Interviewer: What is the target, and where is the site?

Designer: It is a PqqD family protein from Halobacteriovorax, possibly one domain of it. The site is a helical surface with an adjoining loop. All binding outcomes here are estimated from computed structures, and nothing has been measured.

Interviewer: The target sequence is: MSELQINEGLKLQKCDDVVSRKNANDIIVLMKMDDSSSFFKINGVAAEVWDLLSDGKSVKEVLDQLEGEYNVTREVLLGDVSKLITQLVDKNLAVTA

The starting nanobody, numbered sequentially, is: EVQLLESGGGLVQAGDSLRLSCAASGRTESIYAMGWFRQAPGKEREFVAAITSVLAFTYYADSVKGRFTISRDNAKNTVYLQMNSLKPEDTAIYYCAATFRVDPPAAQGEDGIDYWGQGTQVTVSS

Predicted structure:
Amino acid sequence: MSELQINEGLKLQKCDDVVSRKNANDIIVLMKMDDSSSFFKINGVAAEVWDLLSDGKSVKEVLDQLEGEYNVTREVLLGDVSKLITQLVDKNLAVTA
Amino acid sequence: EVQLLESGGGLVQAGDSLRLSCAASGRTESIYAMGWFRQAPGKEREFVAAITSVLAFTYYADSVKGRFTISRDNAKNTVYLQMNSLKPEDTAIYYCAATFRVDPPAAQGEDGIDYWGQGTQVTVSS
Repeated sequence: MSELQINEGLKLQKCDDVVSRKNANDIIVLMKMDDSSSFFKINGVAAEVWDLLSDGKSVKEVLDQLEGEYNVTREVLLGDVSKLITQLVDKNLAVTA
Repeated sequence: EVQLLESGGGLVQAGDSLRLSCAASGRTESIYAMGWFRQAPGKEREFVAAITSVLAFTYYADSVKGRFTISRDNAKNTVYLQMNSLKPEDTAIYYCAATFRVDPPAAQGEDGIDYWGQGTQVTVSS
């Protein structure tokens, strides 16, 4: 898992045993259905990225949208988005599709 | 050709709080992460905290966890270091740092840093 390689065609799928909730402050909480003691919070730009990926967008589509919103290079965007994806996969909250 | 300008250093007493700022200018769109290192007299420069440019992942040295908080103002290309419960051992020159390397561990080691500020002195008296 620490050697997951992420290309722009990659898509992500939330694990079937994971529940996603969005609270009033637009913070997204992911937790295992059978283990409420372990959860993962996503906010800000990371929440935007999660929403796009959860809608079935590829990494390419996420980067295309974020390039229009943030003054950073595509390489920087891919690096941070890849970090989020790696964390989600490492925590068994999502899988590559 | 990135310039980093620190501010907010000073002399405070143990237990006090202080907030450092670092404004980045120039070709800031390639900055993957910004952060802070510090150097006490006679010691090597050491990592304090870092934050990534877009998703704002944060990293802290063990010695400051729970007391220091790094944050970022995306619109101003500025990072802040809120330092609470300051100790005499926190006395050092604090340097703002930036890396273009798309690799979080690179932001946490001196060798991974591409640009440095001139430093701002923080002195914590007992």

How do they meet?

Designer: The binder's CDR2 gathers around target Asp80 and nearby hydrophobic residues, CDR1 reaches the loop from Asn71 to Thr73, and CDR3 touches Glu75 and Gly79. Mutations are always in the binder, and the residues they contact are the target's.

Interviewer: The first trial is Y32W+F57M+V102L+P104I. Tyr32 hydrogen-bonds to Asp80, Phe57 lies against Lys83, Leu84 and Gln87, Val102 meets Gly79, and Pro104 is free. Would you expect a looser hold?

Designer: Yes, much looser, with no reliable pose predicted. Larger side chains at 32 and 102 may crowd the helix. The start remains the working design.

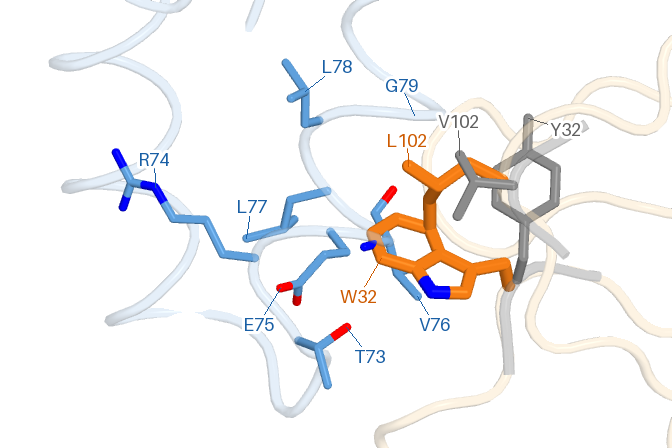
V102L and Y32W overlaid on the earlier pose near target Glu75, Val76 and Gly79, with old side chains gray, new ones orange and target residues blue. The close-ups each come from a single predicted structure, whose polar contacts are dashed; the description keeps to bonds found in a majority of the models.

Interviewer: Y32F+F57L+A106G changes the same two aromatics, plus the noncontacting Ala106. Is it worse?

Designer: No, it is predicted better and becomes the working design. Phe32 gives up the hydrogen bond but reaches Lys83, Leu57 keeps Lys83 and Leu84, and Leu55 adds Val49 and Val81. Trimming the aromatics may let CDR2 settle closer.

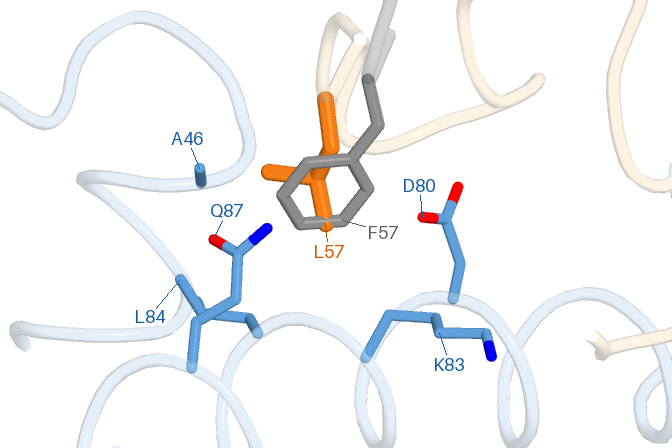
F57L beside target Lys83, Leu84 and Gln87.

Interviewer: Glu29 lies along the target loop, and Leu55 sits among Ala46, Val49, Val81 and Leu84. What's the verdict on E29L+L55E?

Designer: Strongly unfavourable in the prediction, with no dependable pose. Burying a charge in that hydrophobic pocket, beside acidic Asp80, is probably costly.

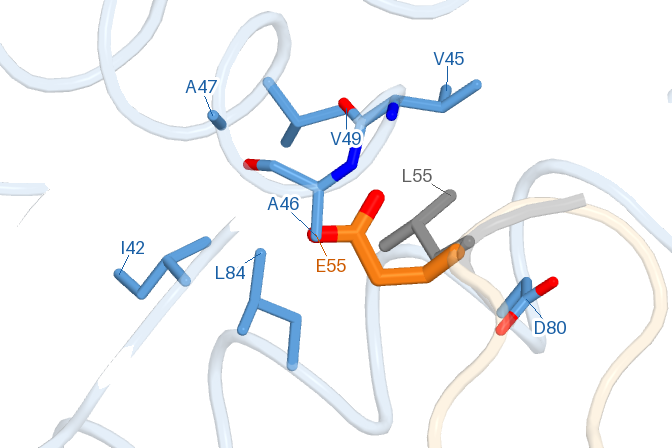
L55E overlaid on the earlier pose near target Ala46, Val49 and Leu84.

Interviewer: F32Y+L57F+P104N+I113V restores both aromatics. Pro104 now touches Lys83, and Ile113 is free. Does the hold loosen?

Designer: Yes, the modelled hold loosens. Tyr32 regains its Asp80 bond, but Asn104 leaves Lys83, Leu55 loses Val49, and Tyr59 loses a hydrogen bond to Gln87. The restored bond apparently cannot compensate.

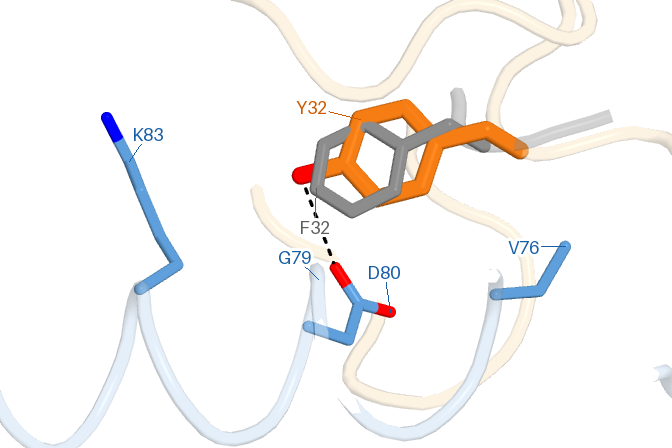
F32Y beside target Gly79, Asp80 and Lys83.

Interviewer: F32R+Y59N replaces the ring lying on Gly79, Asp80 and Lys83, and the partner of Gln87. Is this variant worse?

Designer: Yes, far worse by prediction. Arg32 shifts to Val76 and Gly79 without pairing with Asp80, and Asn59 seems too short to reach Gln87.

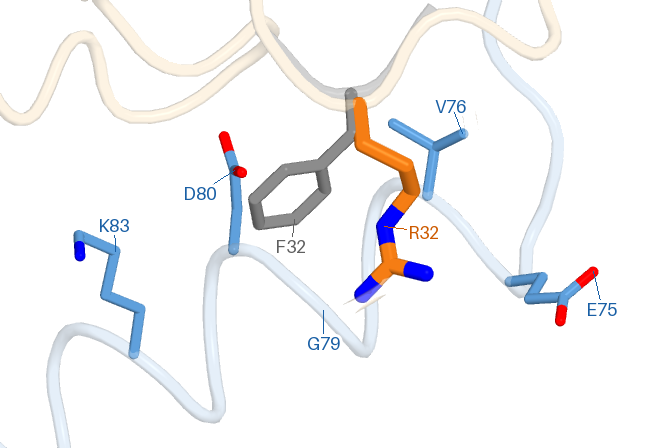
F32R near target Val76, Gly79 and Asp80.

Interviewer: Ile31 and Ser53 both graze Val76, and Ser53 also Asp80. Your verdict on I31K+S53Y?

Designer: Predicted binding is much weaker, with no trustworthy pose. Light contact need not mean room for a tyrosine.

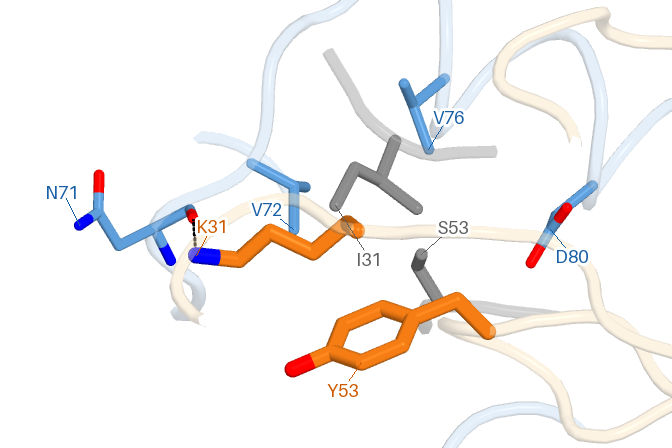
S53Y and I31K near target Val72, Val76 and Asp80.

Interviewer: Ser30 skims Thr73 and Val76, while Pro104 rests on Lys83. Would S30H+P104I loosen the hold?

Designer: No, it is predicted to tighten, giving a new working design. His30 lies against Thr73, while Ile104 only brushes Lys83. The ring's added surface may be what helps.

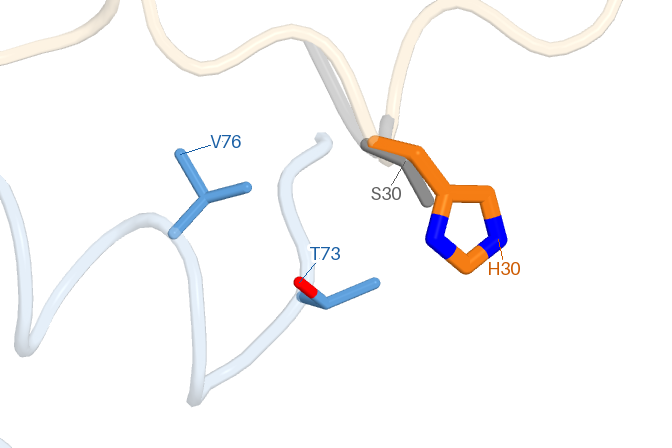
S30H beside target Thr73 and Val76.

Interviewer: A33M+P105N+Q108L changes three residues without lasting contacts. Is it worse?

Designer: No, it is computed to be about equivalent, so the working design stays. Met33 and several other binder residues gain Lys83, while Val102 loses Gly79. More contact with an exposed lysine seems to bring little.

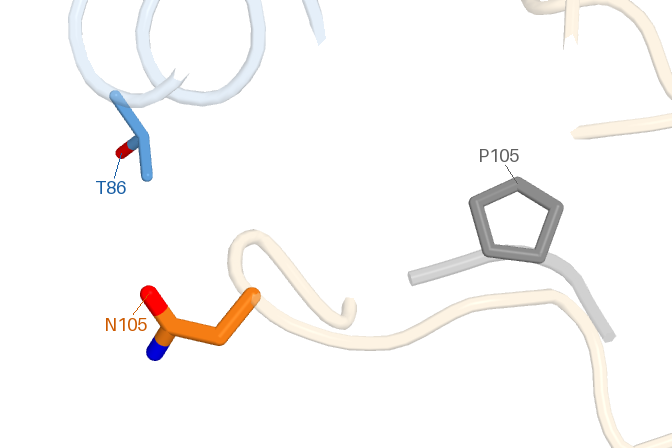
P105N near target Thr86, with the old binder overlaid on the new pose.

Interviewer: His30 touches Thr73, Val54 meets Tyr70, Val72 and Leu77, Leu55 fills its pocket, and Tyr59 bonds to Gln87. How does H30Y+V54D+L55W+Y59N fare?

Designer: Very unfavourably, with no convincing pose predicted. Aspartate puts charge against a hydrophobic patch, and tryptophan probably overfills the pocket.

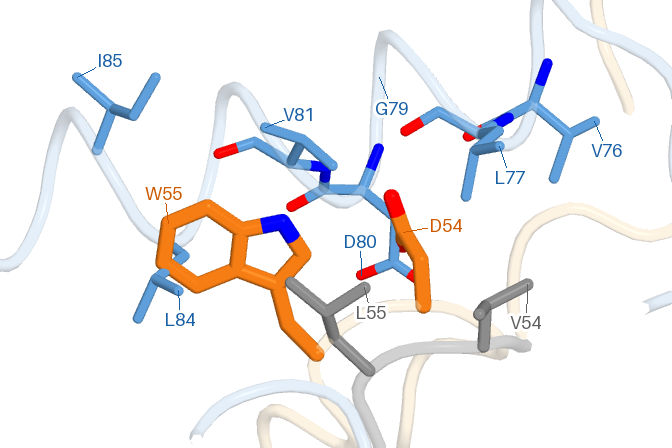
L55W and V54D overlaid on the earlier pose near target Leu77, Asp80 and Leu84.

Interviewer: H30S+L57F reverts the residues on Thr73 and on Lys83 and Leu84. Would you expect a looser hold?

Designer: Yes, far looser, and the prediction finds no firm pose. Both residues were present in the start, so the contacts don't explain so large a drop.

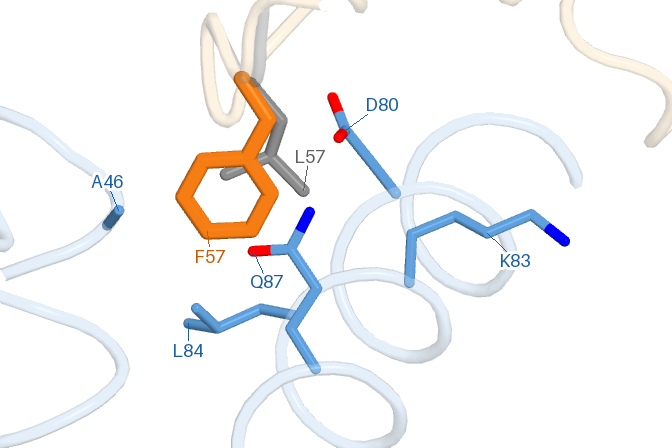
L57F overlaid on the earlier pose near target Lys83, Leu84 and Gln87.

Interviewer: I31P+L55V+V102L alters a light Val76 contact, the pocket leucine and the Gly79 contact. Is it worse?

Designer: Yes, it is predicted far worse, without a reliable pose. Valine may underfill the pocket, and proline may distort CDR1.

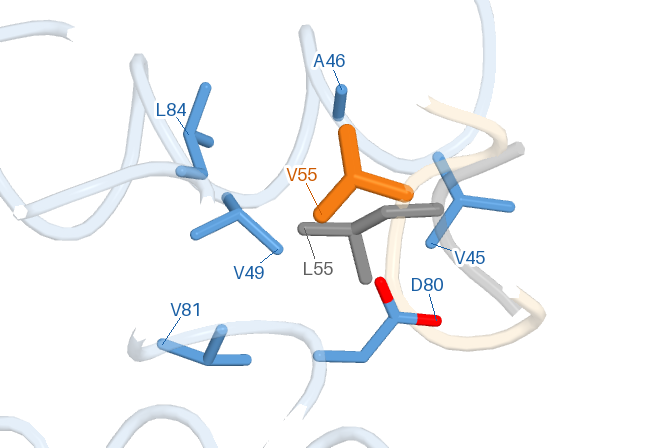
L55V overlaid on the earlier pose near target Ala46, Val49 and Val81.

Interviewer: Glu29 bonds backbone to backbone with Thr73, which His30 also touches. Phe32 covers Gly79 and Asp80, and Ile104 brushes Lys83. The verdict on E29K+H30S+F32P+I104P?

Designer: Unfavourable, with much weaker computed binding. Lys29 lacks the backbone bond, Ser30 only skims the target, and Pro32 touches just Val76. CDR1 appears to lose most of its grip.

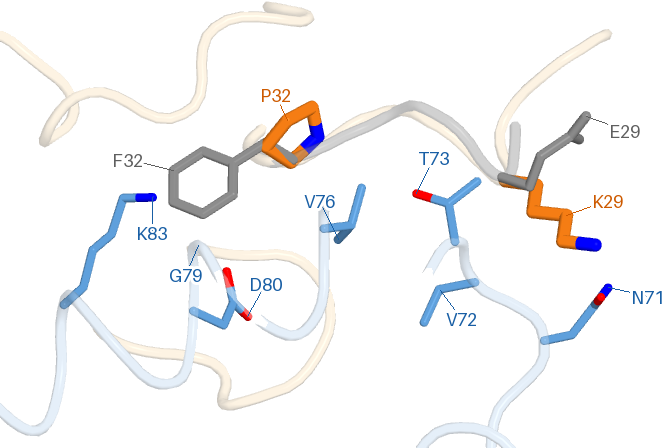
E29K and F32P near target Asn71, Thr73 and Val76.

Interviewer: V54A+L55F+V102I changes CDR2's hydrophobic pair and the valine on Gly79. Does the hold loosen?

Designer: Yes, sharply, and no dependable pose is modelled. Alanine offers Leu77 less surface, and a rigid ring may not suit the pocket. Staying hydrophobic is apparently not enough.

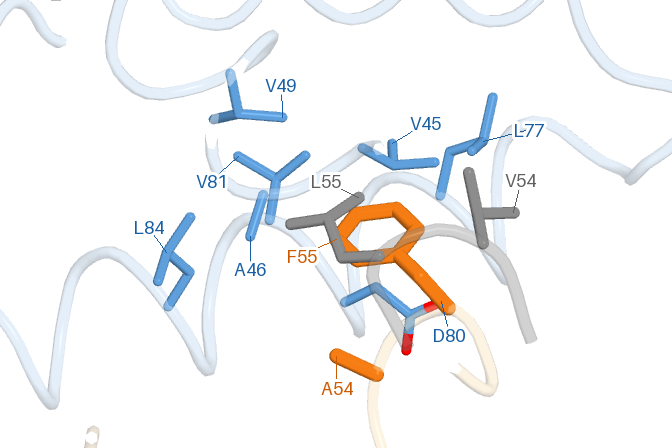
L55F and V54A near target Val49, Leu77 and Leu84.

Interviewer: Phe32 rests on Asp80, Thr52 hydrogen-bonds to it, Ser53 grazes it, and Tyr59 holds Gln87. Is F32L+T52N+S53P+Y59K worse?

Designer: Yes, far worse in the prediction, with no credible pose. Asparagine and proline could disturb the loop geometry around Asp80, though any of the four may contribute.

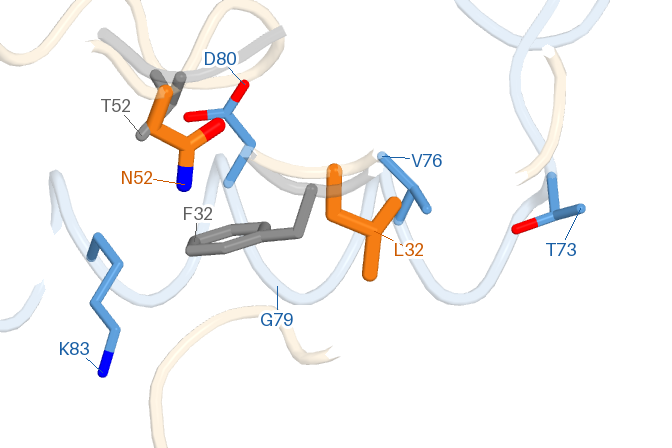
F32L and T52N overlaid on the earlier pose near target Gly79, Asp80 and Lys83.

Interviewer: What about L55I+A56E+Y59S? It changes the pocket leucine, an alanine grazing Asp80 and the Gln87 partner.

Designer: Predicted binding falls steeply. Ile55 keeps most pocket contacts but misses Val49, and Ser59 loses Gln87. Glu56 also brings negative charge near Asp80, which may repel it.

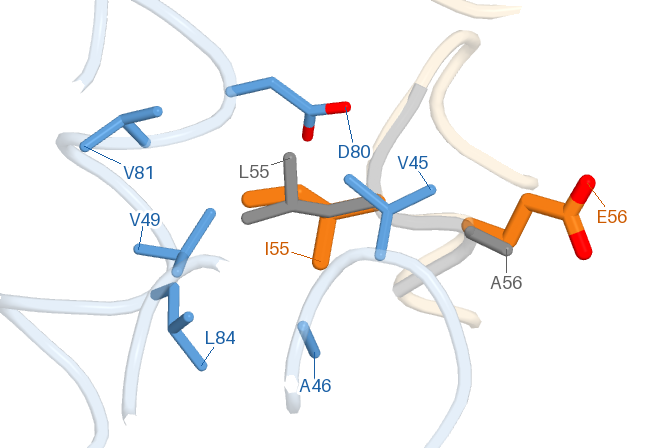
L55I and A56E near target Val49, Asp80 and Leu84.

Interviewer: Glu29 lines the target loop, Val76 and Lys83 get light touches from Ile31 and Asp103 respectively, and Phe100 is free. Would E29S+I31V+F100T+D103N loosen the hold?

Designer: No, the predicted hold tightens, and this becomes the working design. Ser29 keeps Asn71, Val72 and the Thr73 backbone bond, and the others add nothing new. Shedding two negative charges might suit this acidic site, but the contacts don't explain the gain.

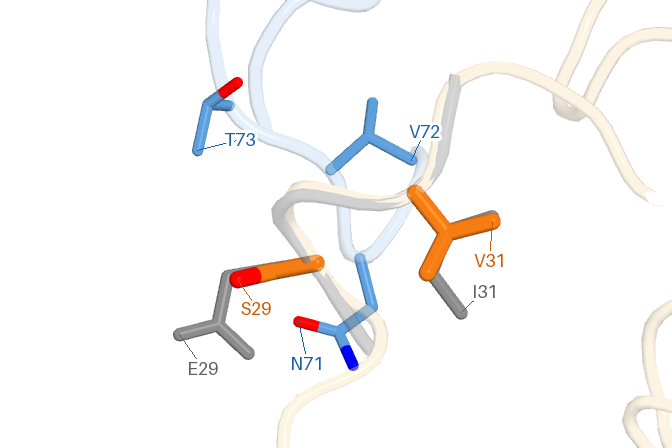
E29S and I31V near target Asn71, Val72 and Thr73.

Interviewer: Ala56 only grazes Asp80, and Pro105 is free. Is A56G+P105N worse?

Designer: Yes, it is predicted far worse, with no settled pose. P105N appeared earlier in a neutral variant, so glycine may be making CDR2 too flexible.

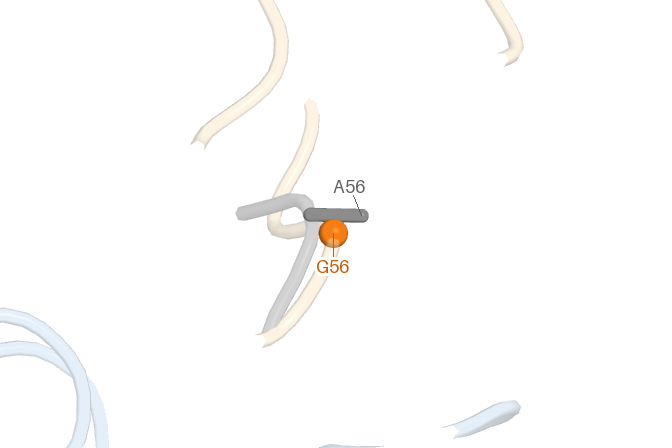
A56G, with no target residue close enough to be drawn.

Interviewer: His30 sits on Thr73 and Leu57 on Lys83 and Leu84, while Gly109 and Ile113 are free. Your verdict on H30G+L57F+G109P+I113V?

Designer: Unfavourable, with far weaker modelled binding. Gly30 only skims the target. Phe57 reaches Gln87 while Tyr59 loses its bond there, as in the fourth trial, suggesting that the two rings compete.

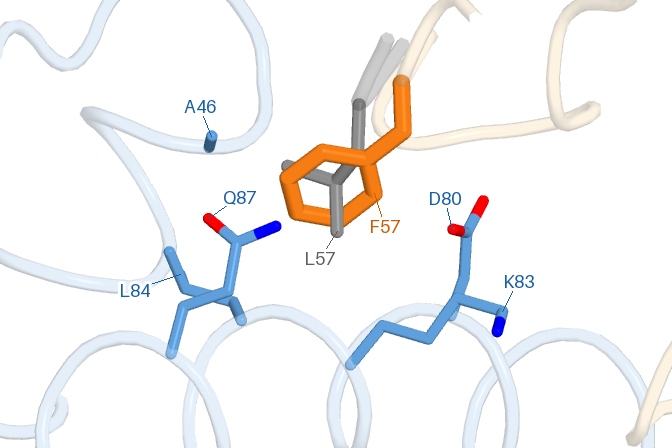
L57F beside target Lys83, Leu84 and Gln87.

Interviewer: T52I+Y59S changes the residues hydrogen-bonded to Asp80 and Gln87. Would you expect a looser hold?

Designer: Yes, much looser, with no reliable pose predicted. Isoleucine has no hydroxyl to offer Asp80, and serine is probably too short for Gln87.

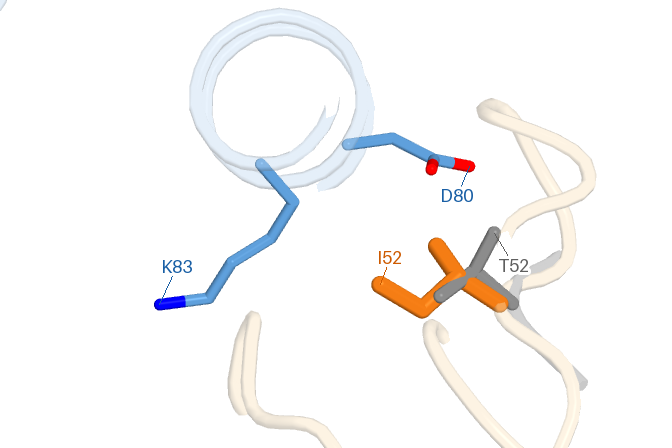
T52I overlaid on the earlier pose near target Asp80 and Lys83.

Interviewer: Which design is best overall?

Designer: The one carrying E29S+S30H+I31V+Y32F+F57L+F100T+D103N+P104I+A106G. It is predicted to bind far better than the start, with a confidently modelled interface.

Its sequence is: EVQLLESGGGLVQAGDSLRLSCAASGRTSHVFAMGWFRQAPGKEREFVAAITSVLALTYYADSVKGRFTISRDNAKNTVYLQMNSLKPEDTAIYYCAATTRVNIPGAQGEDGIDYWGQGTQVTVSS

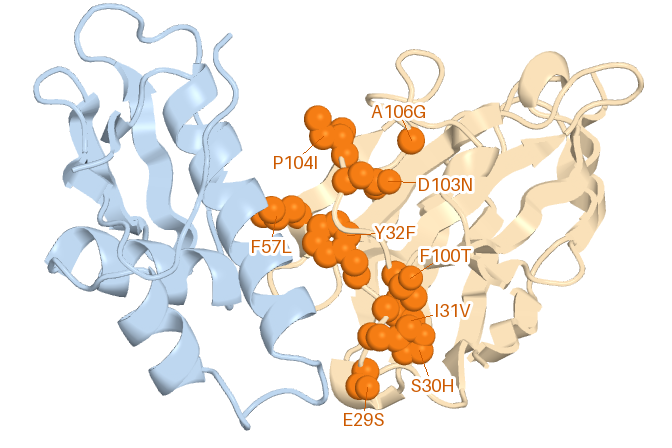
The final complex, with the target pale blue, the binder pale orange and side chains that differ from the start as orange spheres.

Interviewer: What does this target want from a binder?

Designer: The predictions favour a CDR2 that surrounds target Asp80 with hydrogen bonds, from the Thr52 side chain and the backbone at 54 and 55. Binder Val54 covers one hydrophobic patch, and Leu55 fits the pocket formed by Ala46, Val49, Val81 and Leu84. Leucine at 57 lies on Leu84, and tyrosine at 59 reaches Gln87. In CDR1, they favour phenylalanine at 32, histidine against Thr73 at 30, and an intact backbone bond at 29. CDR3 contributes little beyond Val102 on Gly79.

They disfavour charge or a changed shape at 54 and 55, bulk at 53, glycine or glutamate at 56, a ring at 57, and losing the hydrogen bonds at 52 and 59. Every trial combines mutations, so each of these preferences is an inference.